# Mutating a nanobody against a TIGR02453 family protein

An isoleucine on a helix of the target, a TIGR02453 family protein from Arcobacteraceae, offers a hydrophobic foothold among acidic neighbors, and the starting nanobody's CDR1 and CDR3 loops meet over it. Every structure and outcome here reflects a computational view of the interface, not a measurement.

Target sequence: MTFNGFKKEAIEFLIDLEMNNTKVWFENNRHIWEENILKPNVAFVEEMGETLEMLVPMINAKPKVSGSLFKIYRDTRFSKDKTPMKDKIGIIFWQGGAHRMQSASYYIFYNIEQYYIATGIRTFKPPLLKAYRKYIQNKTNARNLHKILEDIKQKGYKLPDPKYKRLPQGFKEEDEYSYLSKYNAMFGFVTYDIDDVFFTEEIVDKTFKVYQDMDNLREWLYELTLTVED

Starting nanobody: EVQLVESGGGLVQPGGSLRLSCAASGFPFSLRIMGWFRQAPGQEREFVALIGRKPSDTDYEDSAKGRFTISRDNAKNTVYLQMNSLKPEDTGVYFCAAAVFAPRKTEAYSYWGQGTQVTVSS

In silico complex, binder last:
């Protein structure tokens, strides 16, 4: 399947969805979602997956919903927004055999206004968080992460805010890299307004450049994930 | 059904003013980018102005800057083009259009009105 850019009709659909966010409306318009969101996203996963083999030979690029494609349905149990469908489209590629959300990953998301491109892990669940804290107790690992994060910032990319105000046990304020312990996620990202490039095949190369610029973080995180105990 | 209906065109002397209106229906107006284009006889449609989802996000072709003002009223689903200091070169059919992002190219606009004639002659 050939990828020729994301579709303007995808953005039109998301606009209409925002004003008509019900299961009945979605089911009556499912064919529009299939033609203009699902199929182009499948093609993107196939094209980008081949491109990402340059960085990760065994990258997980699974062109299906709950593979590399996130579901359109919102989990309303923990959201203030109780509408049944999300207002954004997400795609993930990941390295390794663990769950995609606990693996070193490449992301792209888009909504009606913007798309954003990210590399890393969006949330450490408890086993990975424990491994992360232990891993950065090693000063070489912490220093290497610090250098990677500084390089990402120097290239103009953004980093998340820390999660915790206080240091966890085992970390002291005087330690140079102790600030790293305040995170429960580690990723770099950039956001672009929807533009002409988004609707052409050039979005593949633009996105790949961002992933490549942050690939040292992906590698550092992959090594971390190998330390997670069963 | 989507409709864009322009009004406010007419005959005016050089240096005069006109205010064009475009009433929109059948789509989420407040979430769309709106534009004005003009077409002289025998020519392609040319970009005049656009306004983003935020009223302050505007863009104008060079000859319109300082003379034309695009604005929108989301409560009335209407976009306006205030045209001042009109010149014979401004003569043409003016079209209202809607898009999902803010380019100057006609191909980016999904919906079009039927147009309103503006004639600037001495």
């Amino acid at each position: 399947m050939t990828f020729n850019g994301f579709k303007k009709e995808a953005i039109e659909f998301l606009i209409d969805l925002e004003m008509n966010n019900t299961k009945v409306w979605f089911e009556n318009n499912r064919h529009i979602w299939e033609e203009n969101i699902l199929k182009p996203n499948v093609a993107f996963v196939e094209e980008m997956g081949e491109t990402l083999e340059m960085l990760v030979p065994m990258i997980n690029a699974k062109p299906k919903v709950s593979g590399s494609l996130f579901k359109i349905y919102r989990d309303t149990r923990f959201s203030k927004d109780k509408t049944p469908m999300k207002d954004k489209i997400g795609i993930i590629f990941w390295q390794g055999g663990a769950h995609r959300m606990q693996s070193a990953s490449y992301y792209i998301f888009y909504n009606i206004e913007q798309y954003y491109i990210a590399t890393g892990i969006r949330t450490f669940k408890p086993p990975l968080l424990k491994a992360y804290r232990k891993y950065i107790q090693n000063k070489t690992n912490a220093r290497n992460l610090h250098k990677i994060l500084e390089d990402i910032k120097q290239k103009g990319y953004k980093l998340p805010d820390p999660k915790y105000k206080r240091l966890p046990q085992g970390f002291k304020e005087e330690d140079e890299y102790s600030y790293l312990s305040k995170y429960n996620a580690m990723f770099g990202f950039v956001t672009y307004d929807i533009d002409d490039v988004f609707f052409t095949e050039e979005i593949v190369d633009k996105t790949f450049k961002v992933y490549q610029d942050m690939d040292n973080l992906r590698e550092w995180l992959y090594e971390l994930t190998l330390t997670v105990e069963d | 059904e989507v409709q864009l209906v322009e009004s406010g065109g007419g005959l005016v002397q050089p240096g005069g003013s006109l205010r064009l209106s475009c009433a929109a229906s059948g789509f989420p107006f407040s979430l769309r980018i709106m534009g004005w284009f003009r077409q002289a006889p025998g020519q392609e449609r040319e970009f005049v102005a656009l306004i983003g989802r935020k009223p302050s996000d505007t863009d104008y072709e060079d000859s319109a800057k300082g003379r034309f003002t695009i604005s929108r009223d989301n409560a009335k689903n209407t976009v306006y083009l205030q045209m001042n200091s009109l010149k014979p070169e401004d003569t043409g059919v003016y079209f209202c259009a809607a898009a999902v992002f803010a380019p100057r190219k006609t191909e980016a606009y999904s919906y079009w009105g039927q147009g309103t004639q503006v004639t600037v002659s001495s």

Residues are numbered sequentially along each chain, not by an antibody scheme. The isoleucine is target I15, and binder residues P28, L31 and R32 in CDR1 and V100 in CDR3 all rest against it. In CDR2, R53 meets a target loop at I112 and E113. Further along CDR3, F101 lies against target I194, D195, D196 and F199, while S110 hydrogen-bonds to target E12. Each trial mutates the parent, meaning the best design so far, and is compared with it.

Trial 1. P103S, in CDR3, is predicted to boost binding greatly. Serine, like the proline before it, only grazes target D196. The contacts change elsewhere: binder K105 gains a salt bridge with D196, and binder S110 loses its hydrogen bond to target E12. Removing the proline ring may free the loop to settle differently against the target. This variant becomes the parent.

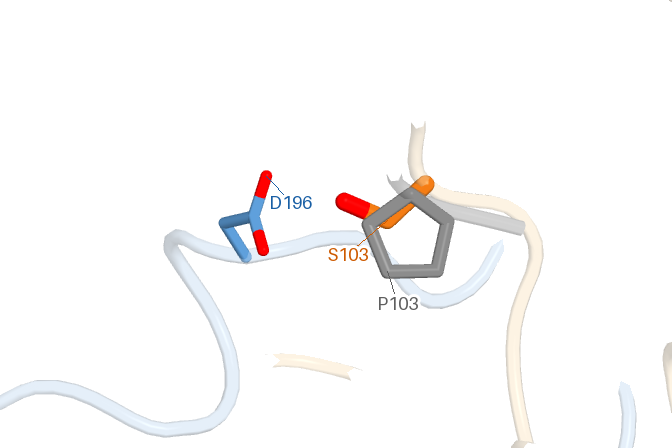
P103S beside target D196, with the old side chain in gray, the new one in orange and the target in blue. Each close-up shows one of several predicted models, with close polar atoms joined by dashes; the text goes by what most predictions agree on, which may be fewer bonds.

Trial 2. F101G, in CDR3, is expected to reduce affinity sharply. Phenylalanine covers target I194, D195, D196 and F199, whereas glycine merely brushes I194 and F199. Binder P28 and L31 also lose contact with target M19, and L31 with target E18. New hydrogen bonds, from binder A102 to the target I194 backbone and from binder S103 to target D196, apparently cannot replace the ring's packing. The parent keeps F101.

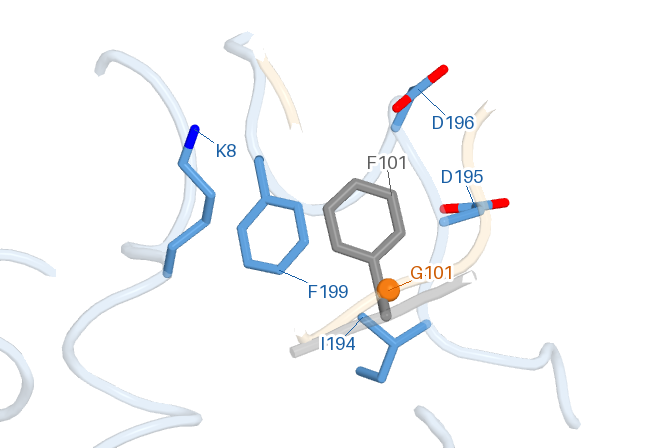
F101G with target K8, I194, D195, D196 and F199.

Trial 3. F101A is computed to be unfavorable. Alanine still sits against target I194 and F199 but gives up D195 and D196. The salt bridge from binder K105 to D196 gives way to a hydrogen bond from S103, and binder L31 leaves target E18. The penalty is smaller than with glycine, which suggests that a methyl group recovers part of what the ring provides. The mutation is dropped.

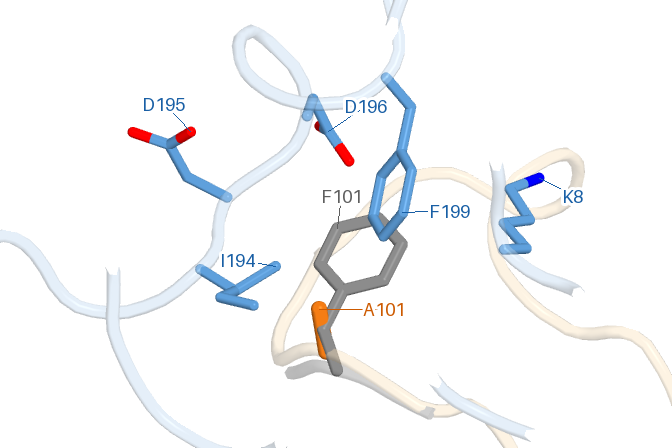
F101A among target K8, I194, D195, D196 and F199.

Trial 4. E107D, in CDR3, leaves predicted binding about the same. Both glutamate and aspartate hydrogen-bond to target K8 through the binder's backbone. Shortening the side chain while keeping its charge probably matters little to a contact made by the main chain. The parent retains E107.

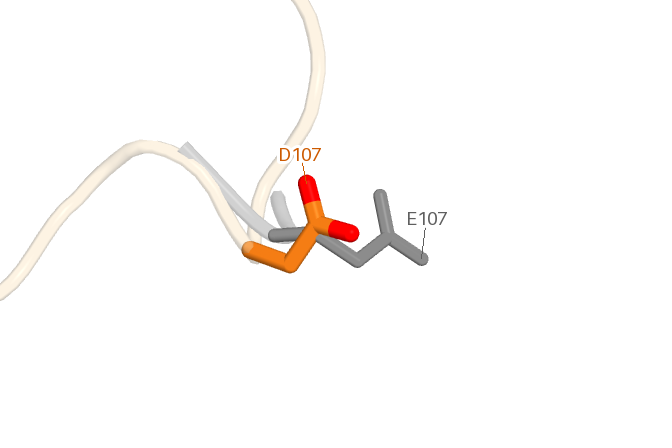
E107D, with no target residue near enough to be drawn.

Trial 5. P28Y in CDR1, R53Q in CDR2 and E107V in CDR3 are together far inferior by the score. In the parent, P28 lies against target I15 and M19, R53 hydrogen-bonds to the backbone of target I112, and the E107 backbone bonds to target K8. The variant cannot be placed reliably on the target, so its contacts are unknown and no single mutation can be blamed. None is kept.

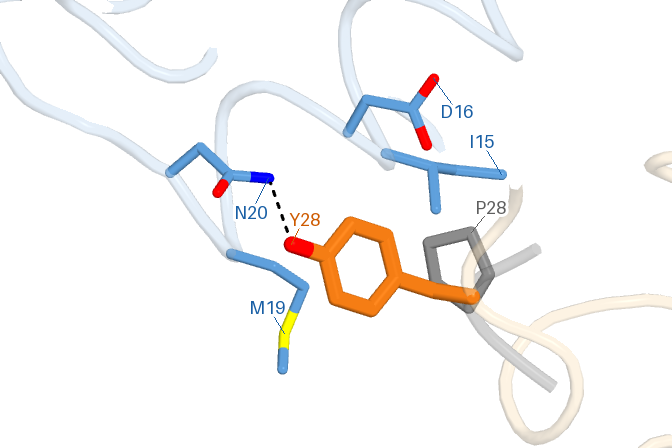
P28Y with target I15, D16, M19 and N20.

Trial 6. Combining R53K in CDR2 with V100S and Y111F in CDR3 is predicted to diminish binding severely. The parent's V100 nestles among target K8, I11, E12 and I15, its R53 holds target I112, and its Y111 only skims target E12. A small polar serine could be a poor match for the isoleucines, but no trustworthy arrangement of the complex emerges, and the mutations cannot be separated. The parent stands.

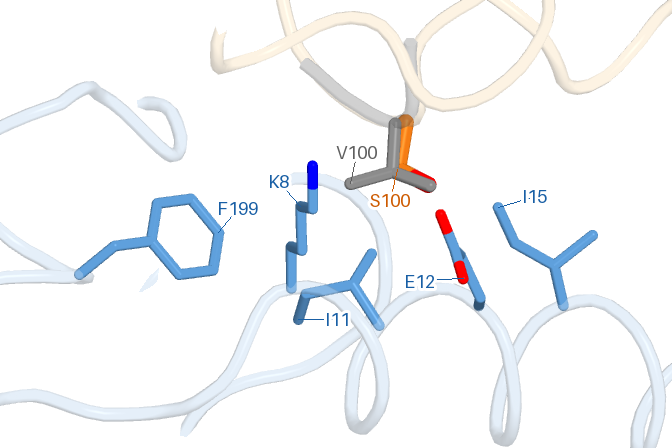
V100S with target K8, I11, E12, I15 and F199.

Trial 7. R53H in CDR2, with S103Q and E107D in CDR3, is computed to be strongly unfavorable. These positions face target I112, D196 and K8, respectively, in the parent, but the variant's placement is too uncertain to describe. Because E107D alone is about neutral, suspicion falls on the other mutations or on the combination. All are discarded.

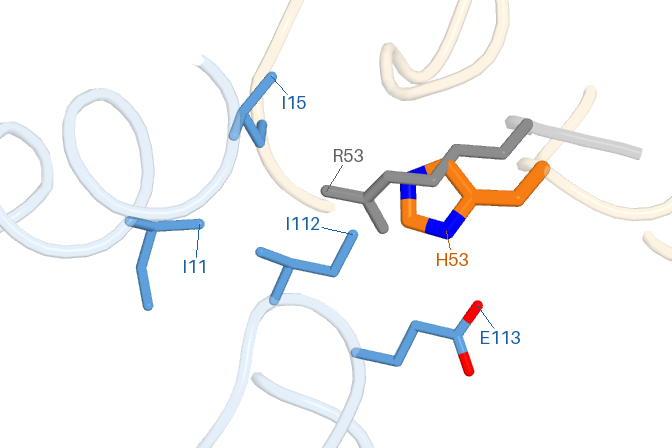
R53H near target I11, I15, I112 and E113.

Trial 8. L31I, in CDR1, is expected to reduce affinity. Leucine spans target I15, E18 and M19, while isoleucine reaches only I15. Binder P28 also comes away from I15 and M19, and at target D196 a hydrogen bond from binder S103 replaces the K105 salt bridge. Isoleucine branches closer to the backbone, which may keep CDR1 from lying against the helix. L31 stays in the parent.

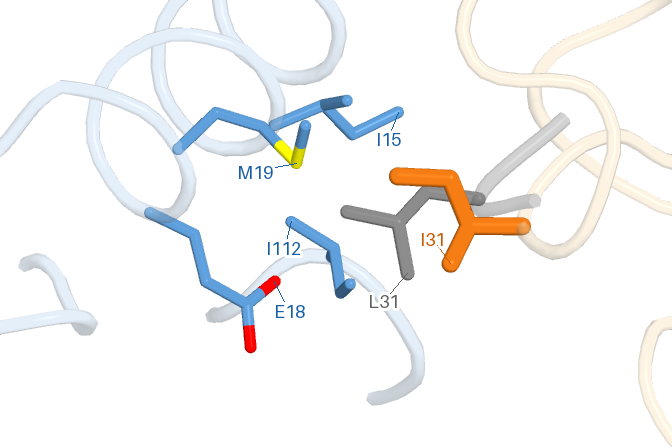
L31I with target I15, E18, M19 and I112.

Trial 9. The CDR3 mutations V100M, F101K and A108H are predicted to diminish binding greatly. In the parent, V100 sits on the helix around target I11 and I15, F101 covers the patch around target I194 and F199, and A108 lightly touches target K8 and D196. Added bulk, or a charge where the ring was, could disturb this fit, but there is no dependable model of the complex to test either idea. The parent is unchanged.

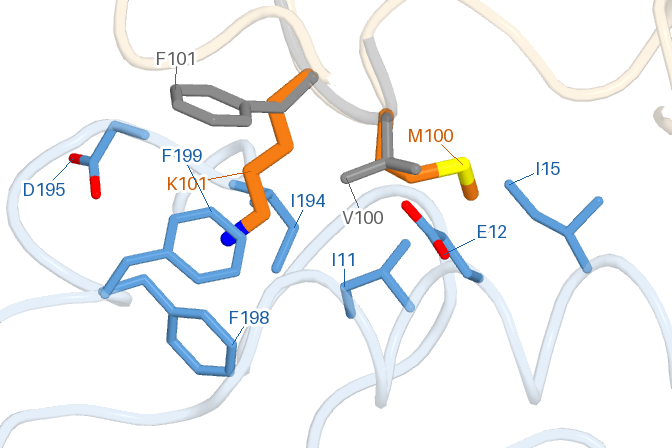
V100M and F101K laid onto the parent's pose, with target I11, E12, I15, I194, D195, F198 and F199.

Trial 10. R53H on its own is far inferior by the score. Arginine rests on target I112 and hydrogen-bonds to its backbone. Histidine keeps the I112 packing and adds packing and a hydrogen bond with target E113, but loses the backbone bond. Arginine's reach or positive charge may therefore be worth more than the new contacts. This mutation could also account for trial 7, and it is not kept.

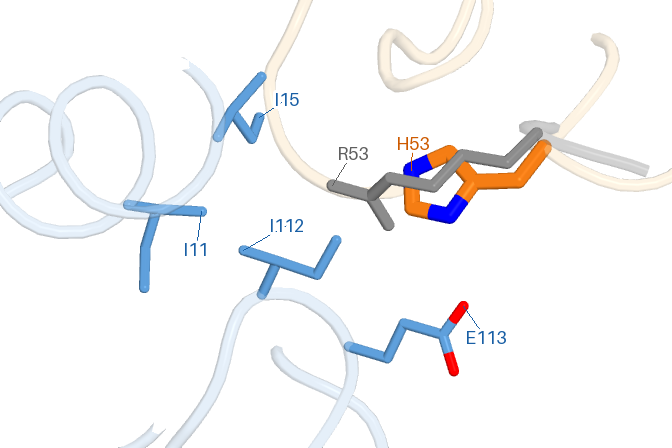
R53H with target I11, I15, I112 and E113.

Trial 11. R32W, in CDR1, is expected to enhance affinity. Arginine makes only glancing contact with target E12 and I15, while tryptophan presses against both, probably because its broad, flat ring covers the helix well. Binder S110 regains its hydrogen bond to E12, and at target D196 binder S103 gains a hydrogen bond as K105 loses its salt bridge. The new parent carries R32W and P103S.

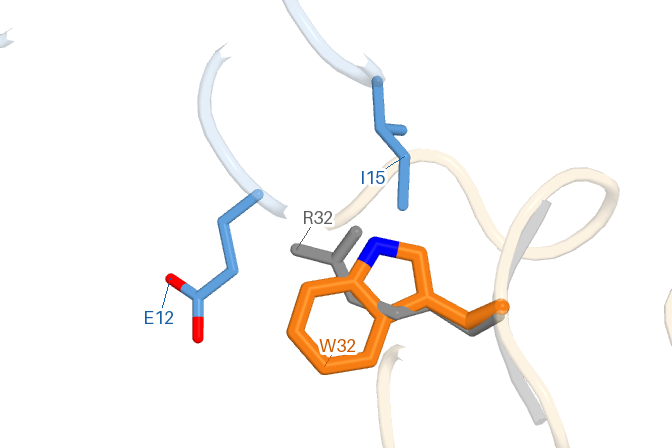
R32W beside target E12 and I15.

Trial 12. W32I is computed to be unfavorable. Isoleucine loses the packing on target E12 and scarcely reaches target I15, while the hydrogen bond to E12 passes from binder S110 to Y111. Taken with the arginine result, this suggests that position 32 benefits from a large ring and that hydrophobicity alone is not enough. W32 is retained.

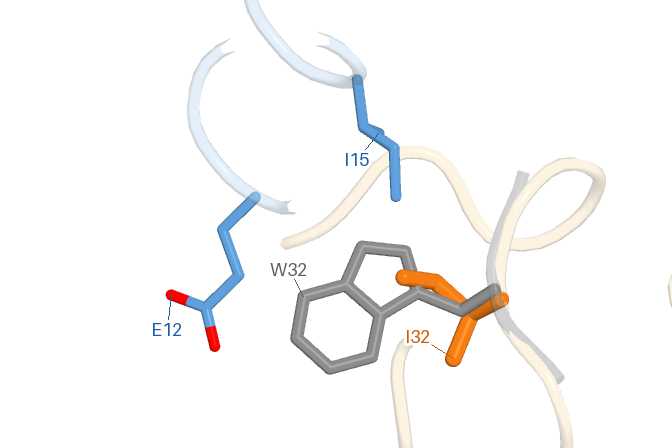
W32I beside target E12 and I15.

Trial 13. With L31K, in CDR1, expected affinity is essentially unchanged. Lysine keeps contact with target I15 and exchanges leucine's packing on target M19 for a salt bridge with target E18. Binder W32 loses its contact with I15. Lysine's unbranched carbon chain can lie along a hydrophobic surface while its tip reaches an acid, and here the gains and losses seem to cancel. The parent keeps leucine.

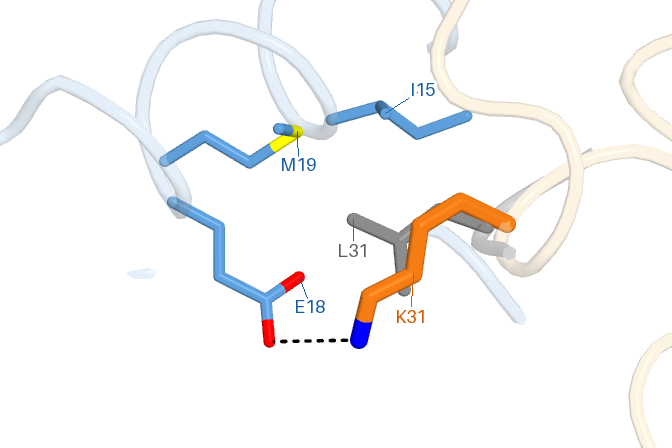
L31K with target I15, E18 and M19.

Trial 14. A102L, in CDR3, is about level with the parent by the score. Alanine just grazes target I194, and leucine finds no lasting contact, so its extra bulk probably adds nothing to the interface. Elsewhere, binder K105 regains its salt bridge with target D196, and binder V100 loses contact with target K8. The mutation is not carried forward.

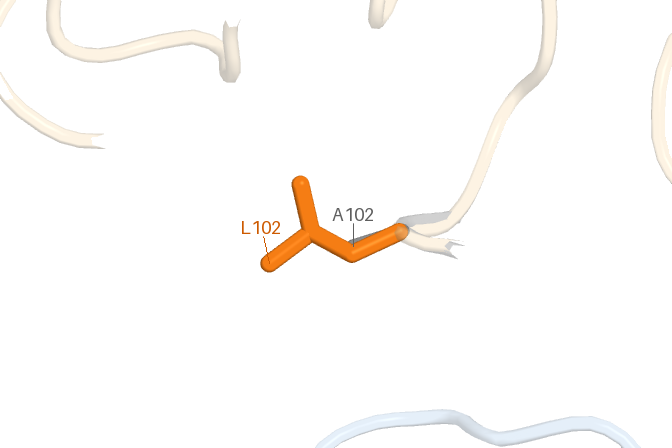
A102L, with no target residue within drawing distance.

Trial 15. S110Y, in CDR3, is predicted to diminish binding. Serine hydrogen-bonds to target E12. Tyrosine instead leans on target K8 and E12 and bonds to the backbone of target E9. These contacts do not readily explain the outcome, though a small hydroxyl-bearing side chain may fit beside the glutamate more comfortably than a bulky one. S110 remains.

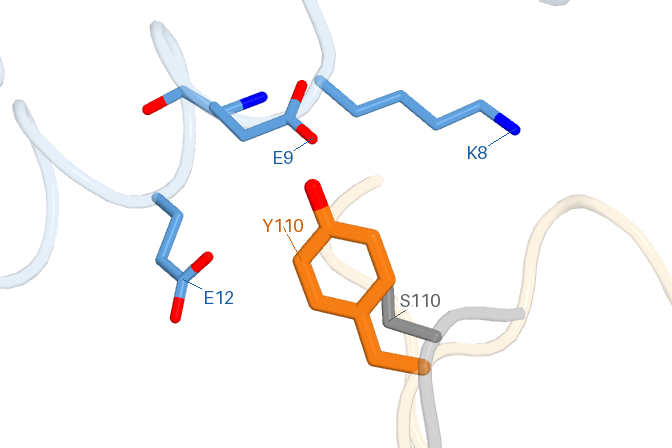
S110Y with target K8, E9 and E12.

Trial 16. W32Y in CDR1, with V100I and F101W in CDR3, is expected to reduce affinity by a large margin. Binder Y32 keeps target I15 but loses E12, and binder I100 touches the same residues as valine. Binder W101 keeps most of phenylalanine's packing and hydrogen-bonds to target D196, which also regains its salt bridge with binder K105. Such modest changes hardly explain the loss, although enlarging adjacent CDR3 residues might crowd the interface. The parent stands.

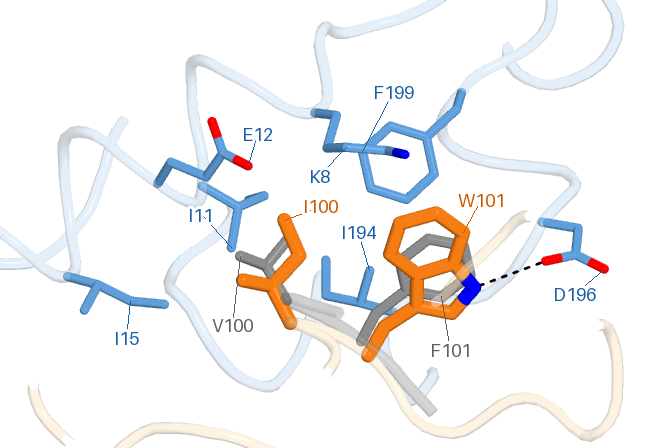
F101W and V100I with target K8, I11, E12, I15, I194, D196 and F199.

Trial 17. L31K in CDR1, with A99G and F101Y in CDR3, is superior by the score. Binder K31 again trades target M19 for a salt bridge with E18, and binder W32 again loses target I15. Binder Y101 preserves phenylalanine's packing and adds a hydrogen bond to target D196, while binder K105 restores its salt bridge there. Position 99 has no steady target contact before or after, though glycine could loosen the loop. Since L31K alone is neutral, the gain probably involves F101Y, A99G or an interplay among the mutations. All are kept.

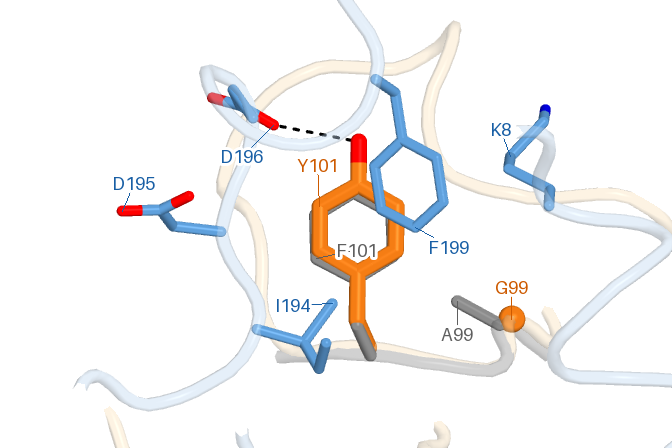
F101Y and A99G with target K8, I194, D195, D196 and F199.

The design from trial 17 is the best overall. It carries L31K, R32W, A99G, F101Y and P103S, its interface is modelled with confidence, and it is predicted to bind far better than the starting nanobody.

Final nanobody: EVQLVESGGGLVQPGGSLRLSCAASGFPFSKWIMGWFRQAPGQEREFVALIGRKPSDTDYEDSAKGRFTISRDNAKNTVYLQMNSLKPEDTGVYFCAAGVYASRKTEAYSYWGQGTQVTVSS

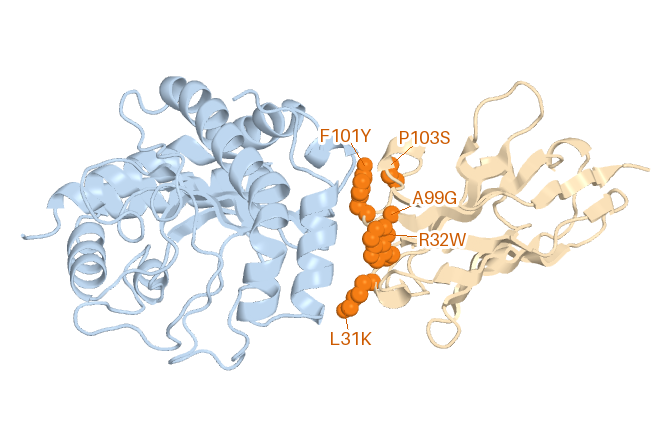
The whole final complex, with the target in pale blue, the binder in pale orange and the side chains that differ from the start as orange spheres.

Against this target, the predictions favor a binder that covers both the helix around target I15 and the patch from target I194 to F199. On that patch, binder position 101 does best with phenylalanine or tyrosine. Serine is strongly preferred to proline at binder 103, and in the final design Y101, S103 and K105 all make polar contacts with target D196.

On the helix, the predictions favor tryptophan at binder 32, leucine or lysine at 31, and a small hydrogen-bonding serine at 110, facing target E12. Binder P28 and V100 supply compact hydrophobic packing, although neither is tested alone. In CDR2, arginine is favored at 53, where it reaches the backbone of target I112. Binder positions 102 and 107 tolerate the single substitutions tried.

The predictions argue against glycine or alanine at binder 101, histidine at 53, isoleucine at 31 or 32, and tyrosine at 110. They also advise caution in changing several interface residues at once, even when each substitution looks conservative.